# Mutations in a minibinder against an SseB family protein

The binder covered a broad surface of its target, an SseB family protein from a Gammaproteobacteria bacterium, spanning an exposed strand edge, parts of two helices and several loops rich in proline and aromatic residues. The structures were modeled rather than measured, so every effect on binding is a prediction.

Target sequence: MSNGPVIFDPNAAPSPDVPNEDGDFVPHNETEKLLLAGIEGEIEQEDFMRRLLTEQVFMPVEDLPPDAAPNTIPPKPLMLEDEDGHTAVALFTSPERAKPVVDHFPAYKGGFLADTIWVLERFGDRGIVLNPGWPVGLELDAGSVKAILRLNLAQRIPGQ

Starting binder, 89 residues: MKKPKKRILKGDGITLTIEQYDFDTKEELLEFIKENKLNKKHNLMMEKRREKGKKIEHLTIFTSSDGKNPQYYMGKEMREYLEENYYKQ

Predicted complex (target, then binder):
């Protein structure tokens, strides 16, 4: 019965990239491999950011009204705020990583899968949080996004 | 005692609160679960990461204003422990 509490069933976990049942975070794509390399200190901060800008991320956005003309309504990304009230755009390293979050928002069935630089240029003015809820992610506040875009060079994320 | 990294997502009249905790050991994580009476009614995600060679235990608690059913994302060992000690009545 699928309506009660759900205990993870090994036979019902069809993810091809879950290599074992120990609960380790396993990277599913190049963006996640890059994040892990950064966390391990295997890449200099500037090089990490440079490479990240060319990797893809997924940005959930609010569904358009059925009759809306294309390009007449700006995309409305899913926003988050921290305890201090600072807001940021929620991003994920894949649509699959977004699922635990977006399943709670019926009006956010789709989104953009795009290069990080594309997202930062258009939606990063408030800051971004990559992979909220996951052990492997990244935060850039609004100032950090501006600095990265202005200098055309990736920089290490503060506090990483 | 232990403070989370806390974030709130808002959309279409719904809020989702995400609270994330890191622990150095599995024992600390289990004590936290016990002290805070976390159980099958909570929406929990548990995954480990490595950071500079050290394995970090990670717990996420999701709280939705829409009351959606919990989903569990955890390794087999932890799932079996919680079934035996906290979820069976």
């Amino acid at each position: 019965m699928s309506n009660g509490p759900v205990i993870f069933d090994p036979n019902a976990a069809p993810s091809p990239d879950v290599p074992n049942e120990d609960g380790d975070f396993v990277p599913h794509n190049e963006t996640e491999k890059l994040l892990l390399a950064g966390i391990e200190g295997e890449i200099e901060q500037e090089d990490f950011m440079r490479r990240l800008l060319t990797e893809q991320v997924f940005m959930p956005v609010e569904d358009l009204p059925p009759d809306a003309a294309p390009n007449t309504i700006p995309p409305k990304p899913l926003m988050l705020e921290d305890e201090d009230g600072h807001t940021a755009v929620a991003l994920f390293t894949s649509p699959e990583r977004a699922k635990p979050v977006v399943d709670h928002f019926p009006a956010y069935k789709g989104g953009f899968l795009a290069d990080t630089i594309w997202v930062l240029e258009r939606f990063g003015d408030r800051g971004i949080v990559l992979n909220p809820g996951w052990p492997v992610g990244l935060e850039l506040d609004a100032g950090s996004v501006k600095a990265i875009l202005r200098l055309n060079l990736a920089q290490r994320i503060p506090g990483q | 005692m232990k403070k989370p990294k806390k974030r709130i997502l808002k959309g279409d009249g719904i809020t989702l609160t995400i609270e994330q905790y890191d622990f150095d050991t599995k024992e600390e994580l289990l004590e936290f679960i016990k002290e805070n009476k976390l159980n099958k009614k909570h929406n929990l995600m548990m995954e480990k990461r490595r950071e500079k060679g050290k394995k970090i235990e990670h717990l996420t608690i999701f709280t939705s204003s829409d009351g959606k059913n919990p989903q569990y994302y955890m390794g087999k060992e932890m799932r079996e422990y919680l079934e035996e000690n906290y979820y069976k009545q």

The binder's first strand paired with the target's backbone at Met79 and Glu81, while its second lay against the target's Val101, His104 and Phe105. Its second, third and fourth strands met the target loop from Pro132 to Val136, and the third also reached the target's Asp22 to Phe25 segment and the helix bearing Glu40. Each candidate added one mutation to the running best, initially the starting binder.

## The target's Gly133 loop and Glu139

The predicted outcome of Q20K for engagement of the target was a large loss. Gln20, on the binder's second strand, had rested against the target's Gly133 and hydrogen bonded to the backbone of both Gly133 and Trp134. Lysine kept the packing but only the Trp134 bond. The binder's Arg49 also lost its hold on the target's Pro135 and Val136, and its Glu51 lost a backbone hydrogen bond to the target's Glu40. An amide can both donate and accept hydrogen bonds, and probably fitted this stretch of backbone better than a longer, charged amine.

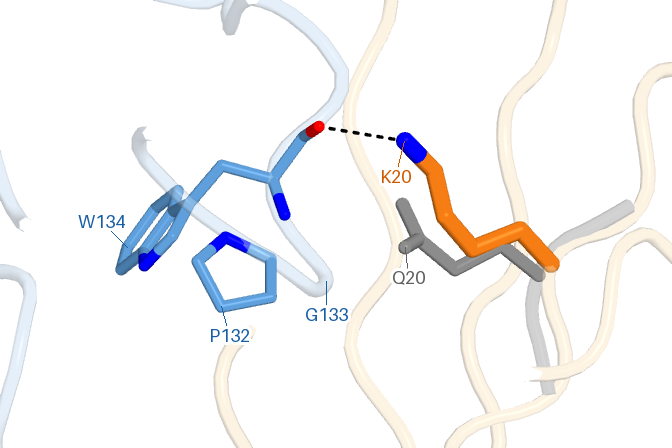
Q20K beside the target's Pro132, Gly133 and Trp134, with the old side chain in gray, the new one in orange and target residues in blue. Dashes in these pictures mark polar contacts in a single prediction; a bond that most other predictions lack is treated as absent in the text.

With R7W, predicted affinity for the target worsened sharply. Arg7, on the binder's first strand, had lain across the target's Leu80, Val129 and Glu139, forming a salt bridge with the last. The tryptophan variant could not be placed reliably on the target, so its contacts were unknown. The wide, rigid indole may have been difficult to accommodate while offering the carboxylate no well-placed partner.

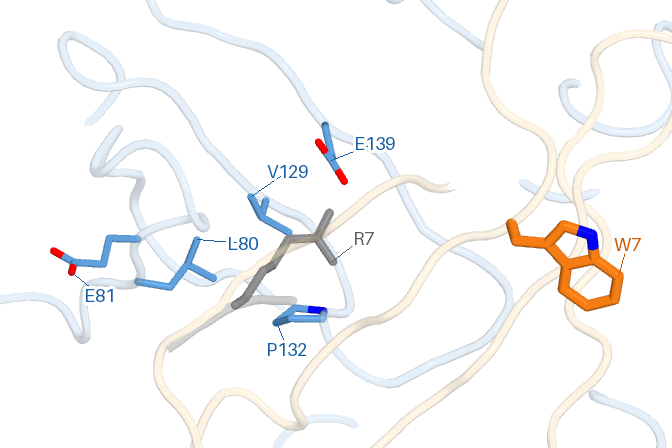
R7W, overlaid on the earlier pose, with the target's Leu80, Glu81, Val129, Pro132 and Glu139.

Q20F yielded a binder expected to grip the target far less firmly than the running best. No dependable binding arrangement emerged. A phenyl ring cannot make either of the hydrogen bonds that the binder's glutamine made to the target's Gly133 and Trp134. Together with Q20K, this suggested that the site needed a precise polar fit.

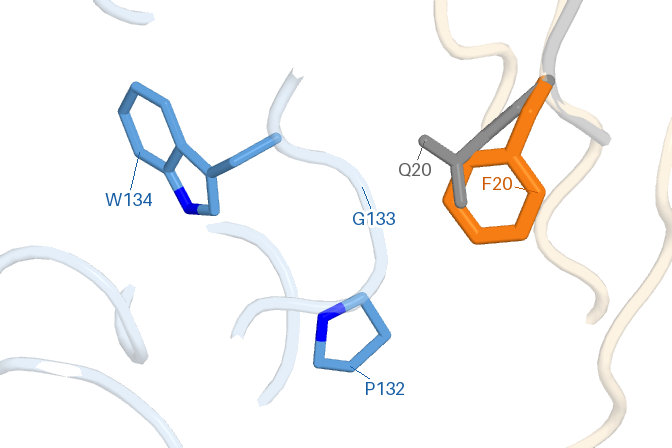
Q20F near the target's Pro132, Gly133 and Trp134.

## The binder's second helix and first strand

For E77L, the computed outcome was a large loss of engagement. Glu77, in the binder's second helix, had only grazed the target's Glu21, and leucine found no consistent partner. Elsewhere, the binder lost the salt bridge from its Lys55 to the target's Asp24, along with the packing of its Met45 on the target's Gly133 and its Lys76 on the target's Glu21. The residue's own faint contact did not explain so large an effect.

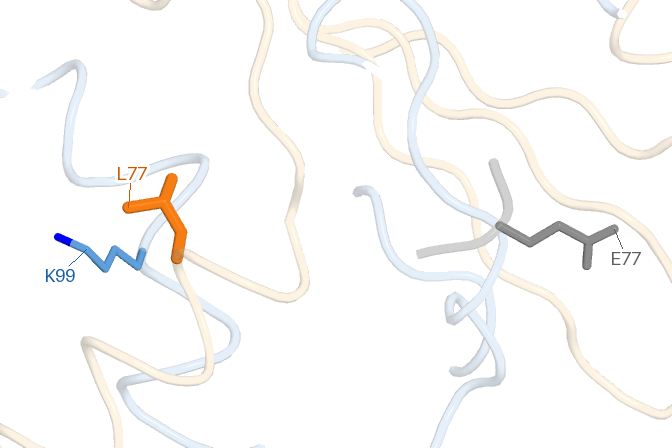
E77L near the target's Lys99, with the earlier binder overlaid on the new pose.

Modeled affinity fell steeply with K10P. The binder's Lys10 had made a backbone-to-backbone hydrogen bond with the target's Met79 and a salt bridge with its Glu81. Proline made neither and merely brushed Met79. The binder shifted on the target, and its Met45 and Glu51 lost contacts with the target's Gly133 and Glu40, respectively. Proline lacks a backbone NH and tends to distort strands, so it probably disrupted the pairing between the proteins, although the lost charge may also have mattered.

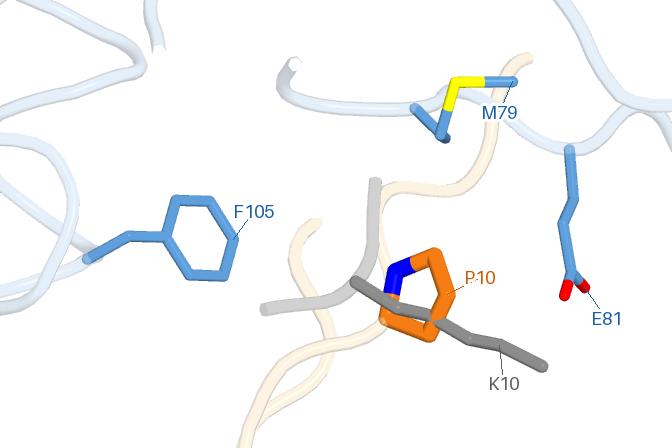
K10P with the target's Met79, Glu81 and Phe105.

R7Y gave a binder predicted to grip the target more firmly than the running best. Tyrosine retained arginine's packing on the target's Leu80, Val129 and Glu139, extended it to Asp82 and Pro132, and exchanged the Glu139 salt bridge for a hydrogen bond. The binder's Lys6 gained a backbone pairing with the target's Glu83. These gains apparently outweighed the loss of links from the binder's Lys5, Glu51 and Ser64 to the target's Glu139, Glu40 and His104, respectively. Given the result with tryptophan, aromatic character alone was insufficient; the likely advantage was a narrower ring with a hydroxyl able to reach the carboxylate. R7Y was carried forward.

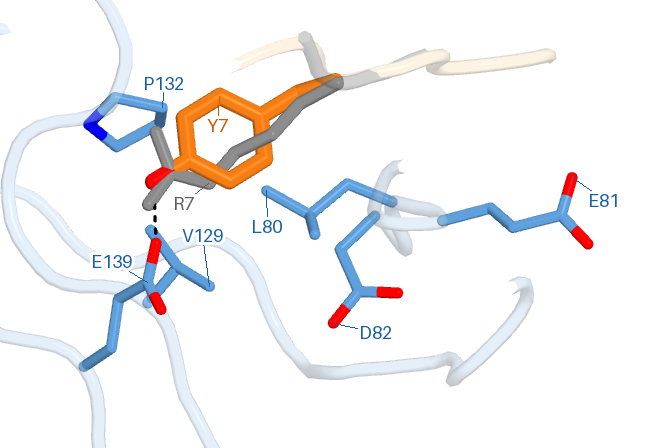
R7Y among the target's Leu80, Glu81, Asp82, Val129, Pro132 and Glu139.

## The binder's loops

The expected outcome of G53L was a large loss of engagement. Gly53, in the loop between the binder's third and fourth strands, had hydrogen bonded through its backbone to the target's Glu40. Leucine kept no stable contact, and the binder moved. Along the third strand, Lys48 lost its pairing with the target's Gly23, Arg49 its packing on the target's Val136, and Glu51 its packing on the target's Ile39. Glycine allows backbone angles unfavorable to other residues, and the turn may have depended on that freedom.

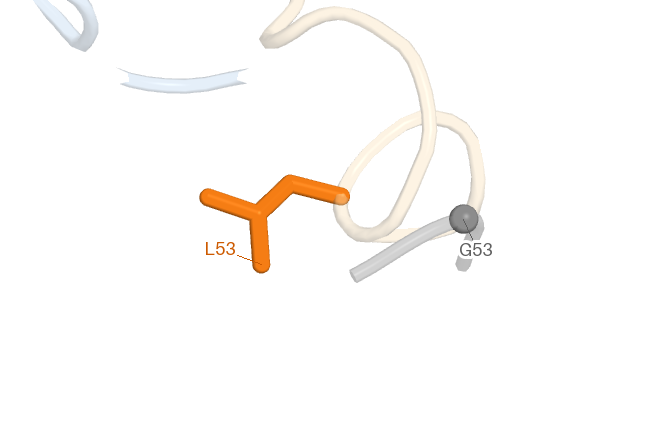
G53L, with the earlier binder overlaid on the new pose and no target residue close enough to draw.

Predicted affinity was essentially maintained with K68M. The binder's Lys68 had scarcely reached the target's His104, whereas methionine packed against it. A flexible nonpolar chain can lie well on an imidazole ring, but this contact was perhaps too exposed to matter. The mutation was not kept.

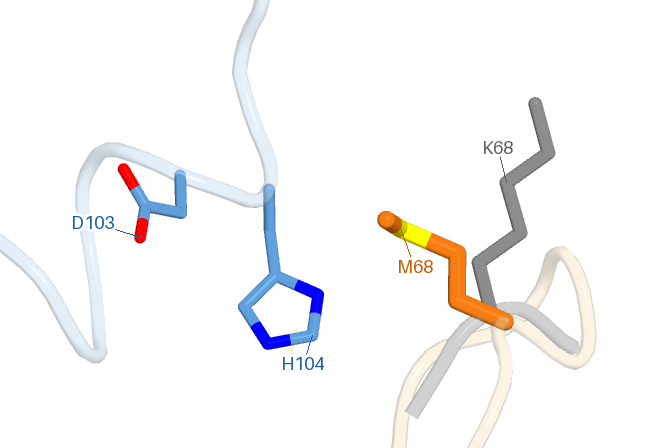
K68M beside the target's Asp103 and His104.

## The surface around the target's Trp134

M45W produced a binder modeled to hold the target much less firmly than the running best. Met45, on the binder's third strand, had packed against the target's Trp134, but with tryptophan in its place the complex had no trustworthy arrangement. Methionine can bend around an aromatic ring, whereas a second indole plausibly crowded the site.

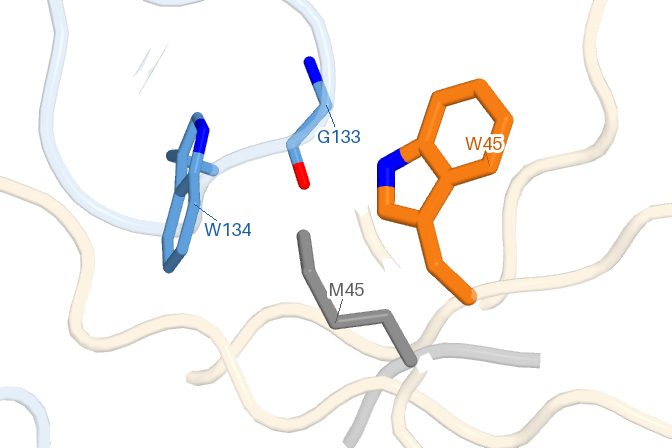
M45W, overlaid on the earlier pose, beside the target's Gly133 and Trp134.

The predicted outcome of H58Y was a large loss of engagement. His58, on the binder's fourth strand, had rested on the target's Trp134 and Pro135. This candidate also could not be positioned with confidence. The longer tyrosine side chain may have overfilled a space suited to histidine's compact ring.

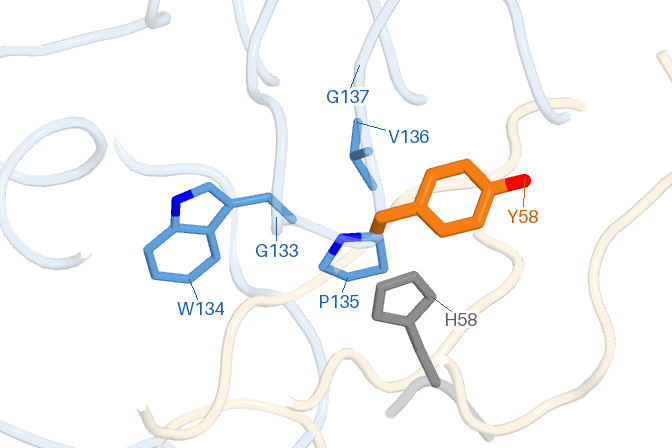
H58Y, overlaid on the earlier pose, with the target's Gly133, Trp134, Pro135, Val136 and Gly137.

With E47I, computed affinity for the target improved. Glu47, on the binder's third strand, had lain against the target's Phe25, Trp134 and Pro135, a largely nonpolar setting for a carboxylate. Isoleucine kept all three contacts and added the target's Pro19. The binder's Lys48 gained a salt bridge with the target's Asp24, and its Ser64 again packed on and hydrogen bonded to the target's His104. Isoleucine probably helped by filling the hydrophobic patch without burying a charge, and its branched side chain also suits a strand. E47I joined R7Y in the running best.

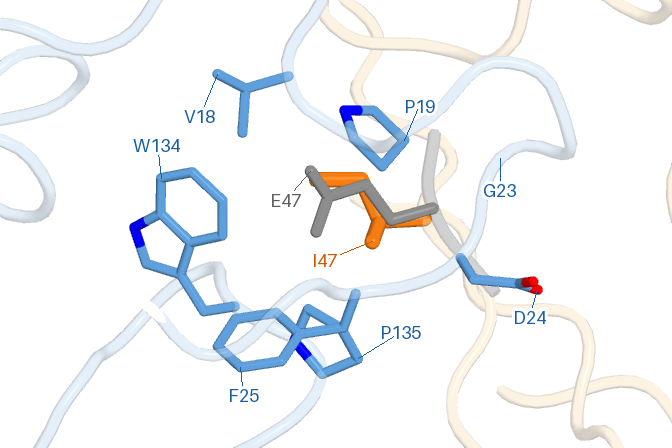
E47I among the target's Val18, Pro19, Gly23, Asp24, Phe25, Trp134 and Pro135.

## The margins of the interface

G11S yielded a binder expected to grip the target about as firmly as the running best. The binder's Gly11, on its first strand, had lain just within reach of the target's Phe105. Serine packed against that ring, and the binder's Lys68 gained a hydrogen bond to the backbone of the target's Asp103. So small a polar side chain presumably buried little extra surface, and glycine was retained.

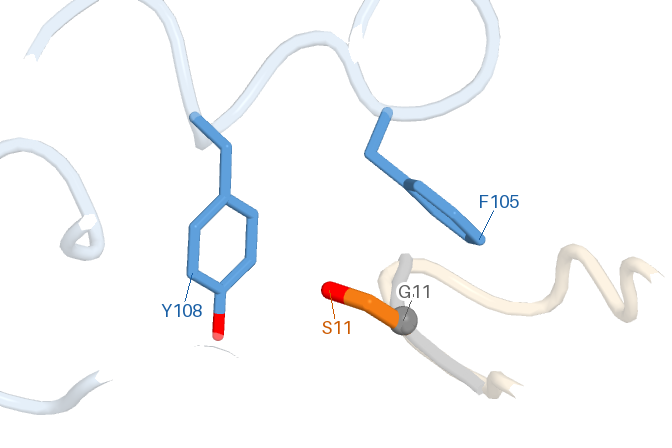
G11S near the target's Phe105 and Tyr108.

For R50K, the modeled outcome was no appreciable change in engagement. The binder's Arg50 had formed a salt bridge with the target's Glu40, against which lysine only packed. The binder's Lys5 came to rest on the target's Glu139, while its Lys6 lost the pairing with the target's Glu83. The Glu40 salt bridge thus appeared dispensable, at least with a positive charge still nearby. Arginine stayed.

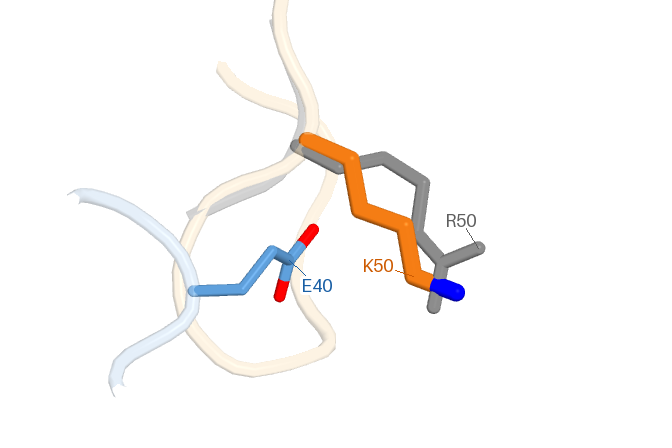
R50K beside the target's Glu40.

Expected affinity held roughly steady with M46F. Both side chains, on the binder's third strand, made only glancing contact with the target's Gly23. The binder's Lys68 gained contacts with the target's Asp103 and His104, while its Lys48 lost those with Asp24 and its Met45 that with Gly133. Position 46 probably pointed away from the main interface, leaving the ring little to engage. The mutation was not adopted.

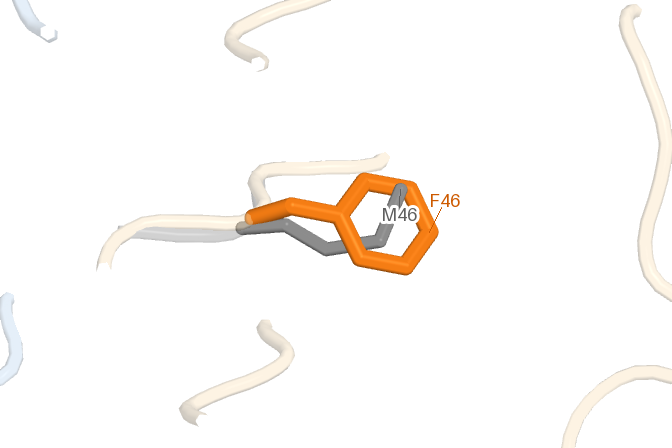
M46F, with no target residue close enough to draw.

E51V gave a binder predicted to hold the target about as firmly as the running best. The binder's Glu51 had packed on the target's Ile39, whereas the shorter valine only skimmed its Glu40. A distant salt bridge appeared between the binder's Lys3 and the target's Glu83. The Ile39 contact either contributed little or was offset, and glutamate was kept.

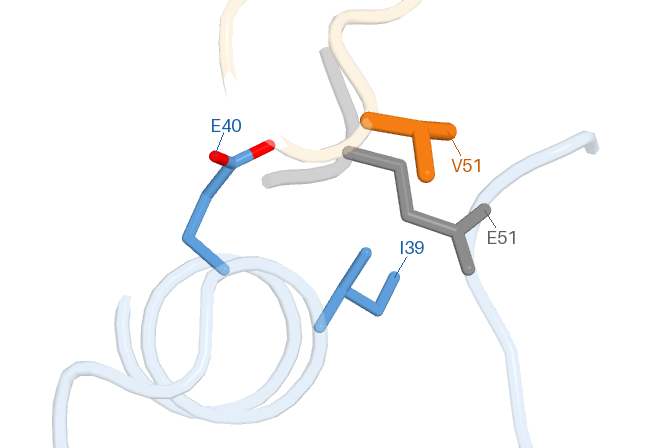
E51V near the target's Ile39 and Glu40.

The computed outcome of Y73F was essentially no change in engagement. At this binder loop position, both rings packed on the target's Pro100, suggesting that the hydroxyl added little. Tyrosine remained.

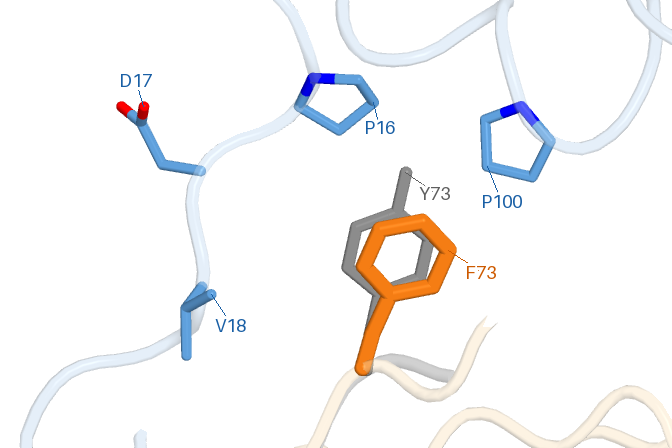
Y73F with the target's Pro16, Asp17, Val18 and Pro100.

## The final complex

The best design overall carried R7Y and E47I. Its predicted binding was far better than that of the starting binder, and its interface was modeled with confidence.

Final binder: MKKPKKYILKGDGITLTIEQYDFDTKEELLEFIKENKLNKKHNLMMIKRREKGKKIEHLTIFTSSDGKNPQYYMGKEMREYLEENYYKQ

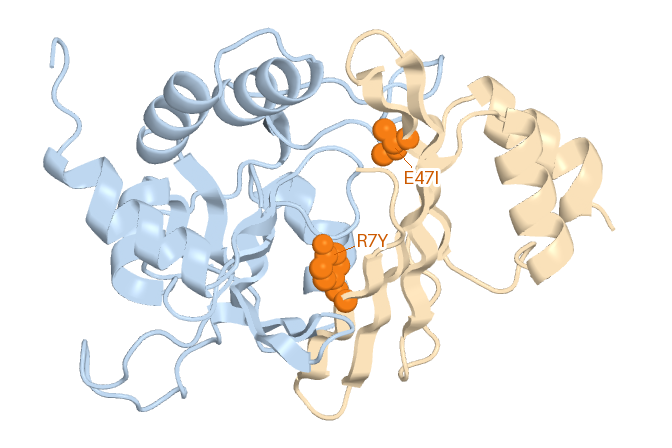
The final complex, with the target in pale blue, the binder in pale orange and the side chains that differ from the start as orange spheres.

## What the target wanted from a binder

The predictions favored an unbroken first strand paired with the target's Met79 to Glu83 edge. At binder position 7 they favored tyrosine, which covered the target's Leu80, Val129 and Pro132 while hydrogen bonding to Glu139. At position 47 they favored isoleucine, a branched hydrophobic residue, against the target's Pro19, Phe25, Trp134 and Pro135. The binder's Leu9, Ile14 and Leu16 supplied further nonpolar packing around the target's Phe105, although they were never varied.

Along the target's Gly133 to Pro135 loop, the models preferred the binder's Gln20 for hydrogen bonding and its Met45 and His58 for packing. They also favored keeping Gly53 in the turn and, for unclear reasons, Glu77. They disfavored tryptophan at position 7, proline in the pairing strand, lysine or phenylalanine at 20, and larger aromatic side chains at 45 and 58. The substitutions tested at binder positions 11, 46, 50, 51, 68 and 73 were tolerated but brought no predicted gain.